User: The target is an archaeal lactoylglutathione lyase: MYFEEEDLDSFLKKLKEMNSIEYVHELKEQPWGQRVIRFYDPDMHIIEVGEPMESVVKRLLSEGLPVEETSKRTLMPEEFVRQFL

The starting nanobody, numbered sequentially, is: EVQLVESGGGLVQTGGSLRLSCTASGSISSFDVMGWYRQVPGTQYELVAGINIDGSITYEDSVKGRFTISRDNAKNTLYLQMNSLKPEDTGMYYCAGFTYNGPRESWGQGTQVTVSS

The two are predicted to dock like this:
Amino acid sequence: MYFEEEDLDSFLKKLKEMNSIEYVHELKEQPWGQRVIRFYDPDMHIIEVGEPMESVVKRLLSEGLPVEETSKRTLMPEEFVRQFL
Amino acid sequence: EVQLVESGGGLVQTGGSLRLSCTASGSISSFDVMGWYRQVPGTQYELVAGINIDGSITYEDSVKGRFTISRDNAKNTLYLQMNSLKPEDTGMYYCAGFTYNGPRESWGQGTQVTVSS
Repeated sequence: MYFEEEDLDSFLKKLKEMNSIEYVHELKEQPWGQRVIRFYDPDMHIIEVGEPMESVVKRLLSEGLPVEETSKRTLMPEEFVRQFL
Repeated sequence: EVQLVESGGGLVQTGGSLRLSCTASGSISSFDVMGWYRQVPGTQYELVAGINIDGSITYEDSVKGRFTISRDNAKNTLYLQMNSLKPEDTGMYYCAGFTYNGPRESWGQGTQVTVSS
């Protein structure tokens, strides 16, 4: 089951406060900038939580990456990236 | 899960050419984006070239004019034509595909490209 979380850092802090969560892997950042984490629900089904690509673009821009470099990293068109300036 | 398999790597001299292929076990139209990444061991992945479902193409600056990405949807295959190869193009080349709304990524196991002086 897949969910999107715009503020993955805040989500992860809350998740770690539960102390009962079994993780499939630690927080992972893909080469296109998206961060994802996978963990088990109480029935041992895998839950996947990832950043929406809008959030990835906004984060990279806020870190000072130019539009062209943000577009190349995320493989999003420059006109899409410019929407978040 | 769609599996990706790369082929076409090898040893080639400076100035030579190679054509990499990436064949999918399912439809490549299931991805929003496909691309080629390369890595020298101990380094981060570098985007080489990417193509999304609408045909938009991105090249890394160092390969522009030398490399061409293309796809053949009927064969479920992504290609990378690499011309005028340089020693700095040496690395393991990976095909990757992902979706924006469900980032279930698929990666191939890689194909080695070695460019000798």

Advisor: All structures and outcomes here are computed predictions, untested by experiment.

User: What does changing the nanobody's tyrosine 100 to valine do?

Advisor: It is predicted to improve binding and becomes the baseline. Valine keeps tyrosine's packing against target Met53 and Met76, trading a hydrogen bond to the Leu75 backbone for a backbone bond with Met53. Neighbouring CDR3 residues gain hydrogen bonds to target Gln34, so the loop may sit better.

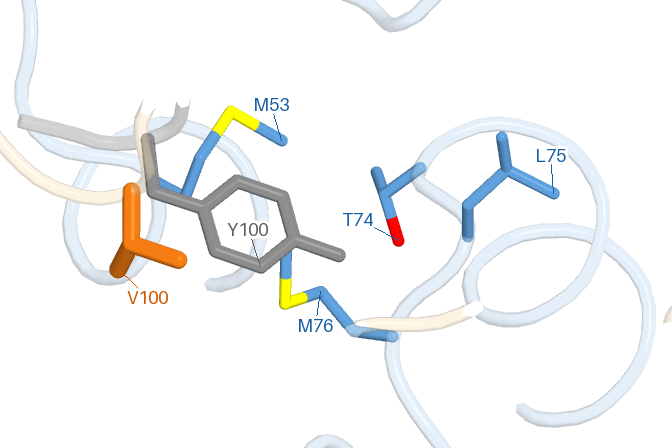
Tyrosine 100 (gray) to valine (orange), with target Met53, Leu75 and Met76 (blue). In every panel, a dashed line is a polar contact in that particular model; the discussion ignores those that don't recur across predictions.

User: What about asparagine 101 to arginine with glycine 102 to proline?

Advisor: Predicted affinity is higher, and both are kept. Asn101 touches target Glu4; arginine adds a salt bridge to it and reaches Tyr2. Proline also meets Tyr2, giving up glycine's backbone bonds to target Glu4 and Gln34. The nanobody shifts, and neither change can be credited alone.

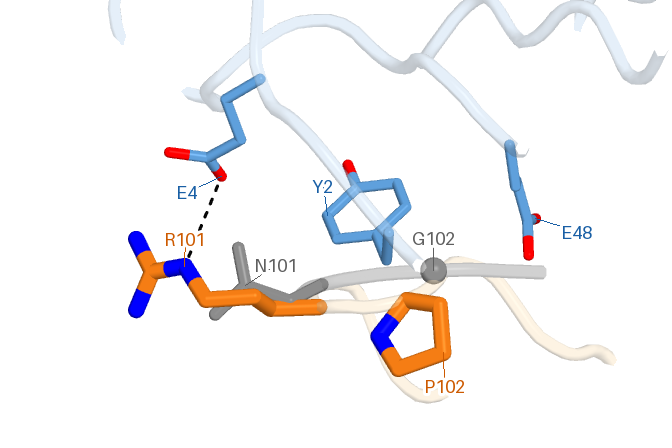
Asparagine 101 to arginine and glycine 102 to proline in the new pose, near target Tyr2 and Glu4.

User: And arginine 104 to glycine?

Advisor: This is predicted to impair binding severely, so the baseline stays. Glycine loses the salt bridge to target Glu48, which apparently outweighs any repulsion between Arg104 and nearby target Arg38.

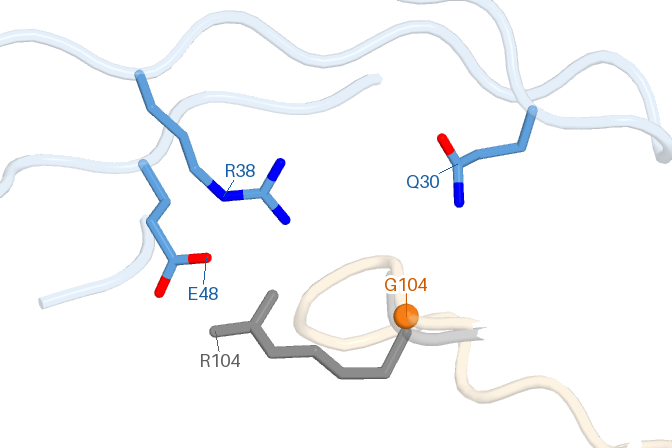
Arginine 104 to glycine, with target Gln30, Arg38 and Glu48.

User: How about tyrosine 59 to arginine with threonine 99 to asparagine?

Advisor: The pair is predicted to improve binding and joins the baseline. Before and after, position 59 only grazes target Lys72, and 99 grazes Trp32 and Gln34. Binder Pro103 gains a backbone hydrogen bond to target Arg38, but the changed residues' own contacts offer no explanation.

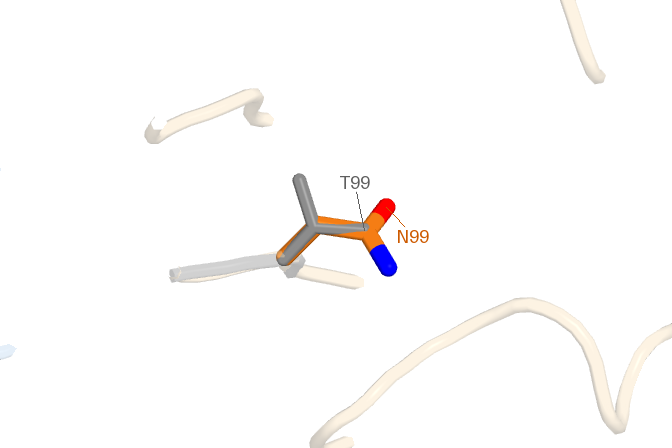
Threonine 99 to asparagine, with no target residue near enough to draw.

User: Next, isoleucine 53 to arginine and proline 102 to arginine?

Advisor: Predicted affinity is far lower, and neither is kept. Arg102 still meets target Tyr2, but Arg53 loses isoleucine's backbone bond with target Leu75 and its packing against Met76, and the pose shifts. That nonpolar patch may suit a charge poorly.

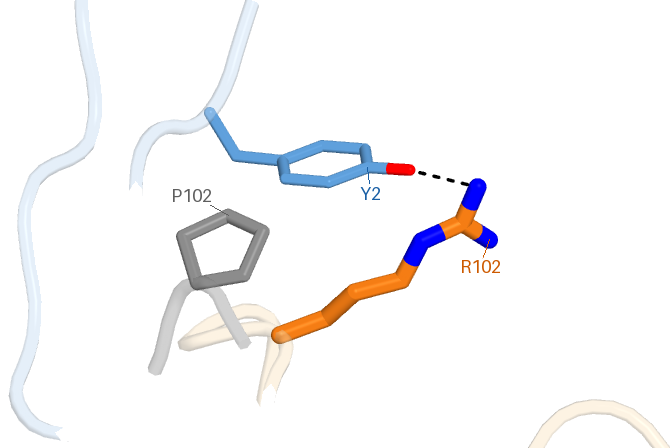
Proline 102 to arginine in the new pose, beside target Tyr2.

User: What of proline 103 to leucine with arginine 104 to leucine?

Advisor: They are predicted to impair binding greatly and are dropped. Proline nestles against target Tyr2, Gln30, Gln34 and Val36; in the shifted pose, leucine retains only Gln34. Leu104 reaches target Tyr2 but cannot replace the salt bridge to Glu48.

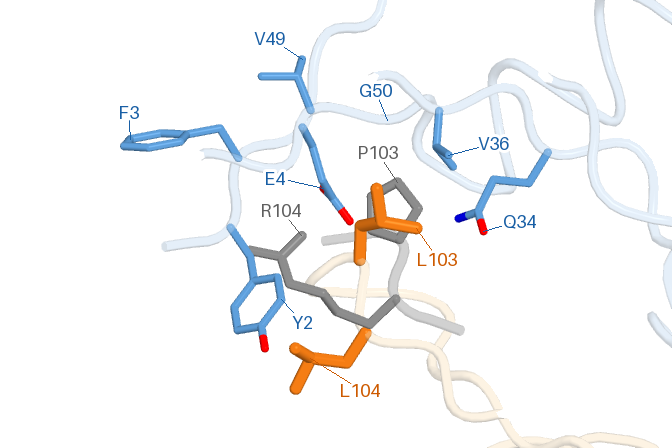
Proline 103 to leucine and arginine 104 to leucine in the new pose, near target Tyr2, Gln34 and Val36.

User: And phenylalanine 98 to isoleucine with proline 103 to leucine?

Advisor: Predicted affinity is far below the baseline's. Ile98 holds target Trp32 but loses Pro31. As the pose moves, Leu103 makes backbone bonds to target Tyr2, Glu4 and Gln34 while leaving Gln30, Val36 and Arg38. The new contacts apparently do not compensate.

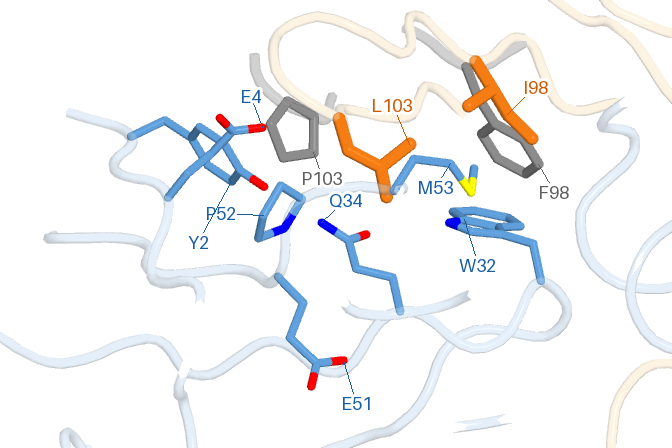
Phenylalanine 98 to isoleucine and proline 103 to leucine in the new pose, near target Trp32 and Gln34.

User: What does glycine 50 to glutamate do?

Advisor: It is predicted to impair binding severely and is discarded. This CDR2 glycine lies at the edge of target Leu75, and the variant cannot be placed reliably. A larger, charged residue probably fits badly beside leucine.

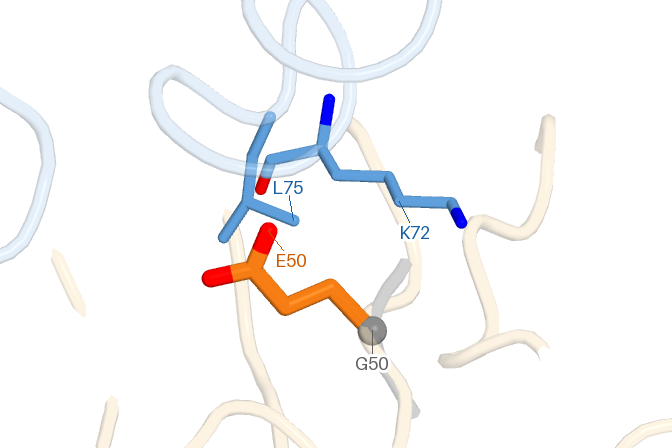
Glycine 50 to glutamate, overlaid on the earlier pose with target Lys72 and Leu75.

User: How do methionine 34 to phenylalanine and aspartate 54 to arginine fare?

Advisor: Predicted affinity is lower, so the baseline stands. Position 34 still skims target Leu75, and 54 still rests on Pro77. Framework Leu47 loses target Lys72 and Leu75, suggesting an indirect cost.

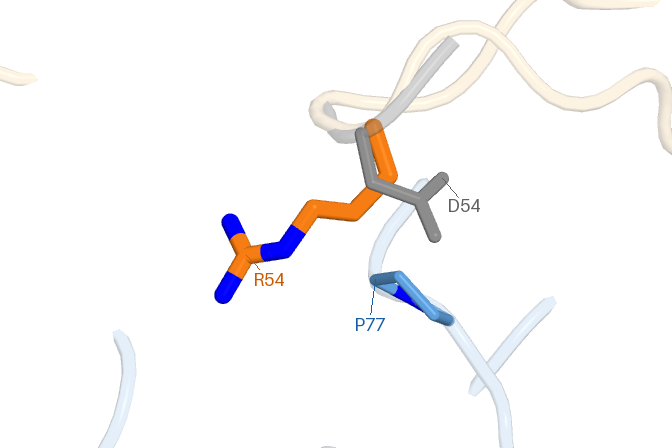
Aspartate 54 to arginine, beside target Pro77.

User: And asparagine 52 to tyrosine with phenylalanine 98 to proline?

Advisor: This round gives far lower predicted affinity and is set aside. In the baseline, Asn52 touches target Leu75 and Pro77, while Phe98 covers Pro31 and Trp32. The variant has no dependable pose, leaving the cause unclear.

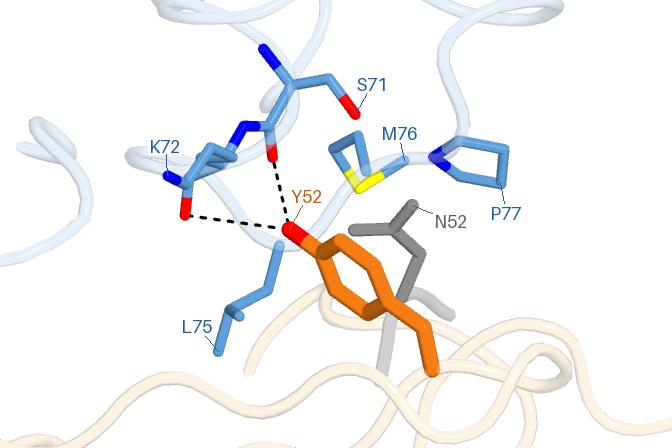
Asparagine 52 to tyrosine, with target Leu75, Met76 and Pro77.

User: What if asparagine 52 to tyrosine comes with isoleucine 53 to tryptophan?

Advisor: Predicted affinity is again far below the baseline's. Both rings contact target Met76 and Pro77, but position 53 loses its backbone bond with Leu75, and binder Leu47 and Trp107 lose packing. The bulk may disturb the surrounding fit.

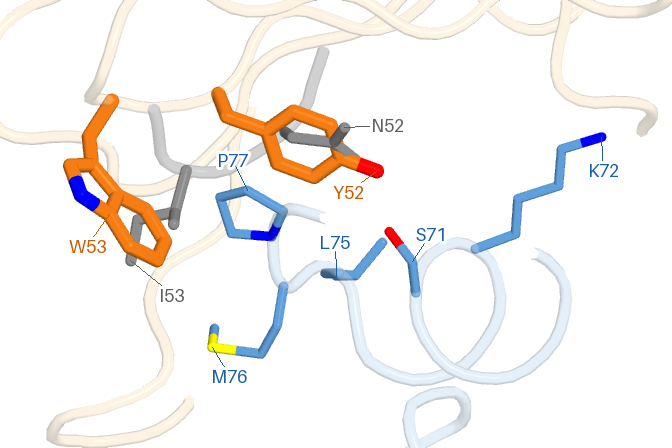
Asparagine 52 to tyrosine and isoleucine 53 to tryptophan, with target Leu75, Met76 and Pro77.

User: Next, asparagine 99 to glutamate with arginine 104 to glycine?

Advisor: They are predicted to impair binding sharply and are not kept. Position 99 remains peripheral, while glycine again forfeits the salt bridge to target Glu48, probably the main cost given its effect alone.

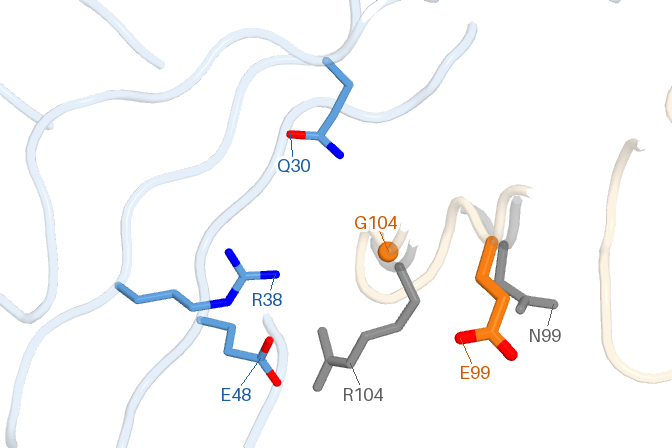
Asparagine 99 to glutamate and arginine 104 to glycine, with target Arg38 and Glu48.

User: What about glycine 50 to alanine?

Advisor: Predicted affinity is lower, so glycine stays. Either residue only brushes target Leu75, but with alanine, binder Ile53 loses its backbone bond there and Asn52 leaves target Pro77. Together with the glutamate result, this suggests little room for a side chain.

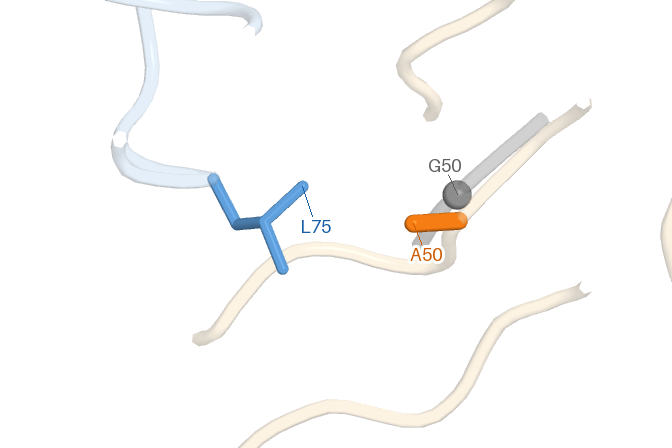
Glycine 50 to alanine, beside target Leu75.

User: And asparagine 52 to aspartate with arginine 104 to lysine?

Advisor: The pair is predicted to impair binding greatly and is dropped. No reliable pose emerges. Aspartate may be unwelcome against nonpolar target Leu75 and Pro77, or lysine may fail to reproduce arginine's bridge to Glu48.

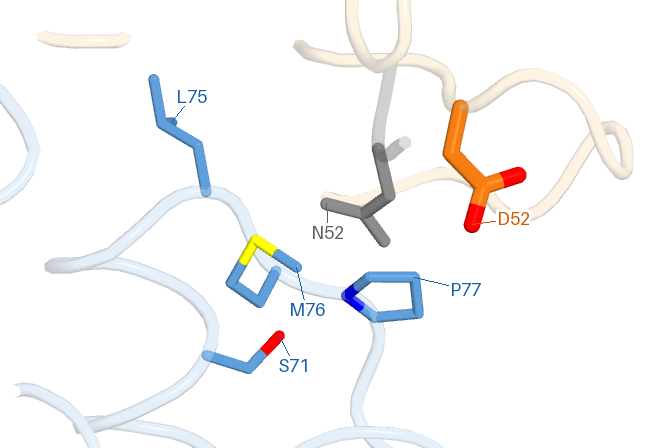
Asparagine 52 to aspartate, with target Leu75, Met76 and Pro77.

User: How about asparagine 52 to threonine with arginine 101 to leucine?

Advisor: Predicted affinity is much lower, leaving the baseline unchanged. The variant's placement is uncertain, but leucine cannot form arginine's salt bridge with target Glu4, and branched threonine might fit poorly against Leu75 and Pro77.

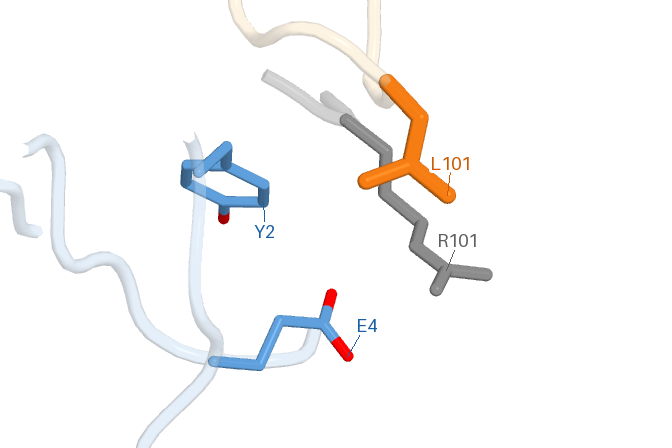
Arginine 101 to leucine, overlaid on the earlier pose with target Tyr2 and Glu4.

User: What of serine 56 to leucine with glutamate 105 to glutamine?

Advisor: These are predicted to impair binding severely and are discarded. Leu56 gains packing against target Met76 and Pro77, but binder Asn52 loses its hold on that loop. Neutral Gln105 gives up a salt bridge to target Lys28 and packing against Trp32. Either loss could matter.

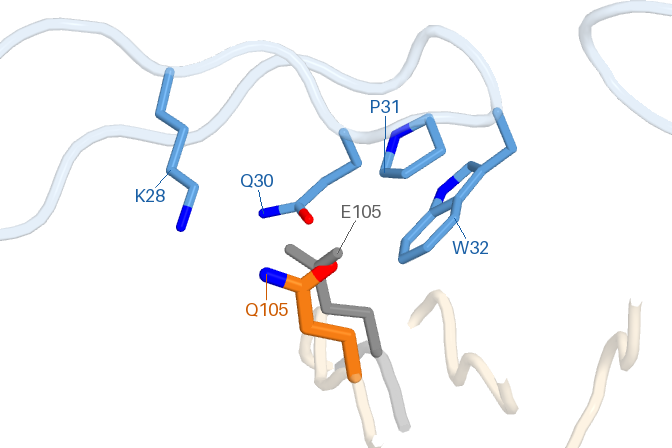
Glutamate 105 to glutamine, with target Lys28, Gln30 and Trp32.

User: And aspartate 54 to asparagine with arginine 101 to tyrosine?

Advisor: Predicted affinity is far lower, so neither is kept. Position 54 stays against target Pro77. Tyr101 retains target Tyr2 and Glu4 and adds Pro52 and a bond to the Met53 backbone, yet the lost Glu4 salt bridge seems to count for more.

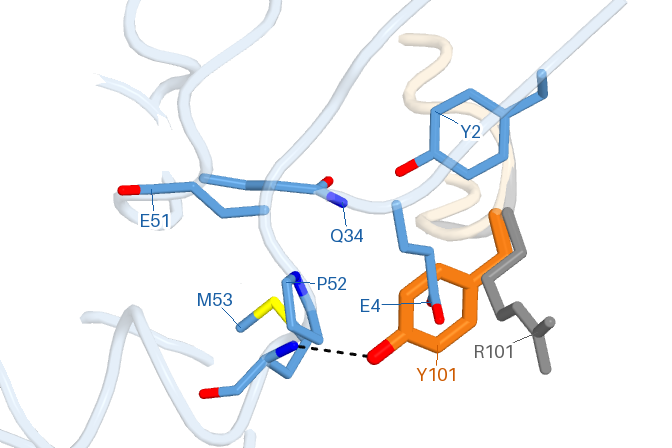
Arginine 101 to tyrosine, with target Tyr2, Glu4, Pro52 and Met53.

User: What about arginine 59 to tyrosine with valine 100 to tyrosine?

Advisor: This round is predicted to improve binding and becomes the baseline. Position 59 remains marginal. Tyr100 preserves valine's contacts with target Trp32, Gln34 and Met53, adding Met76 and a hydrogen bond to the Thr74 backbone. Since the first round favors valine, the preference may depend on the surrounding loop and pose, though these two changes are not separated.

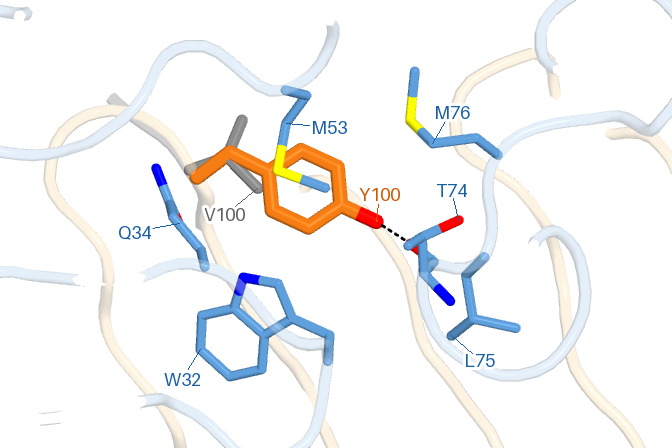
Valine 100 to tyrosine, with target Trp32, Met53, Thr74 and Met76.

User: Which design is best overall?

Advisor: This baseline, with predicted affinity far above the start's. It carries threonine 99 to asparagine, asparagine 101 to arginine and glycine 102 to proline: EVQLVESGGGLVQTGGSLRLSCTASGSISSFDVMGWYRQVPGTQYELVAGINIDGSITYEDSVKGRFTISRDNAKNTLYLQMNSLKPEDTGMYYCAGFNYRPPRESWGQGTQVTVSS

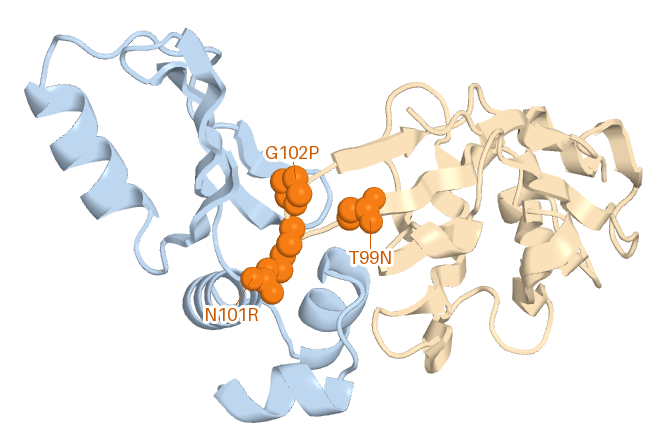
The final complex, target pale blue and nanobody pale orange, with changed side chains as orange spheres.

User: What does this target want from a binder?

Advisor: The predictions favor a CDR3 with arginines at 101 and 104, pairing with target Glu4 and Glu48, and prolines between them against Tyr2. Around these, they favor aromatic Phe98 and acidic Glu105 beside target Trp32, and a residue at 100 that packs against target Met53 and Met76, here tyrosine.

Along the target's loop from Leu75 to Pro77, they favor a close-fitting CDR2: tiny Gly50, neutral Asn52 and nonpolar Ile53 with its backbone bond intact. They disfavor adding bulk or charge there, or giving up either arginine's salt bridge, even for extra contacts. Only the preferences for Gly50 and Arg104 are backed by single changes; the others are inferred from pairs.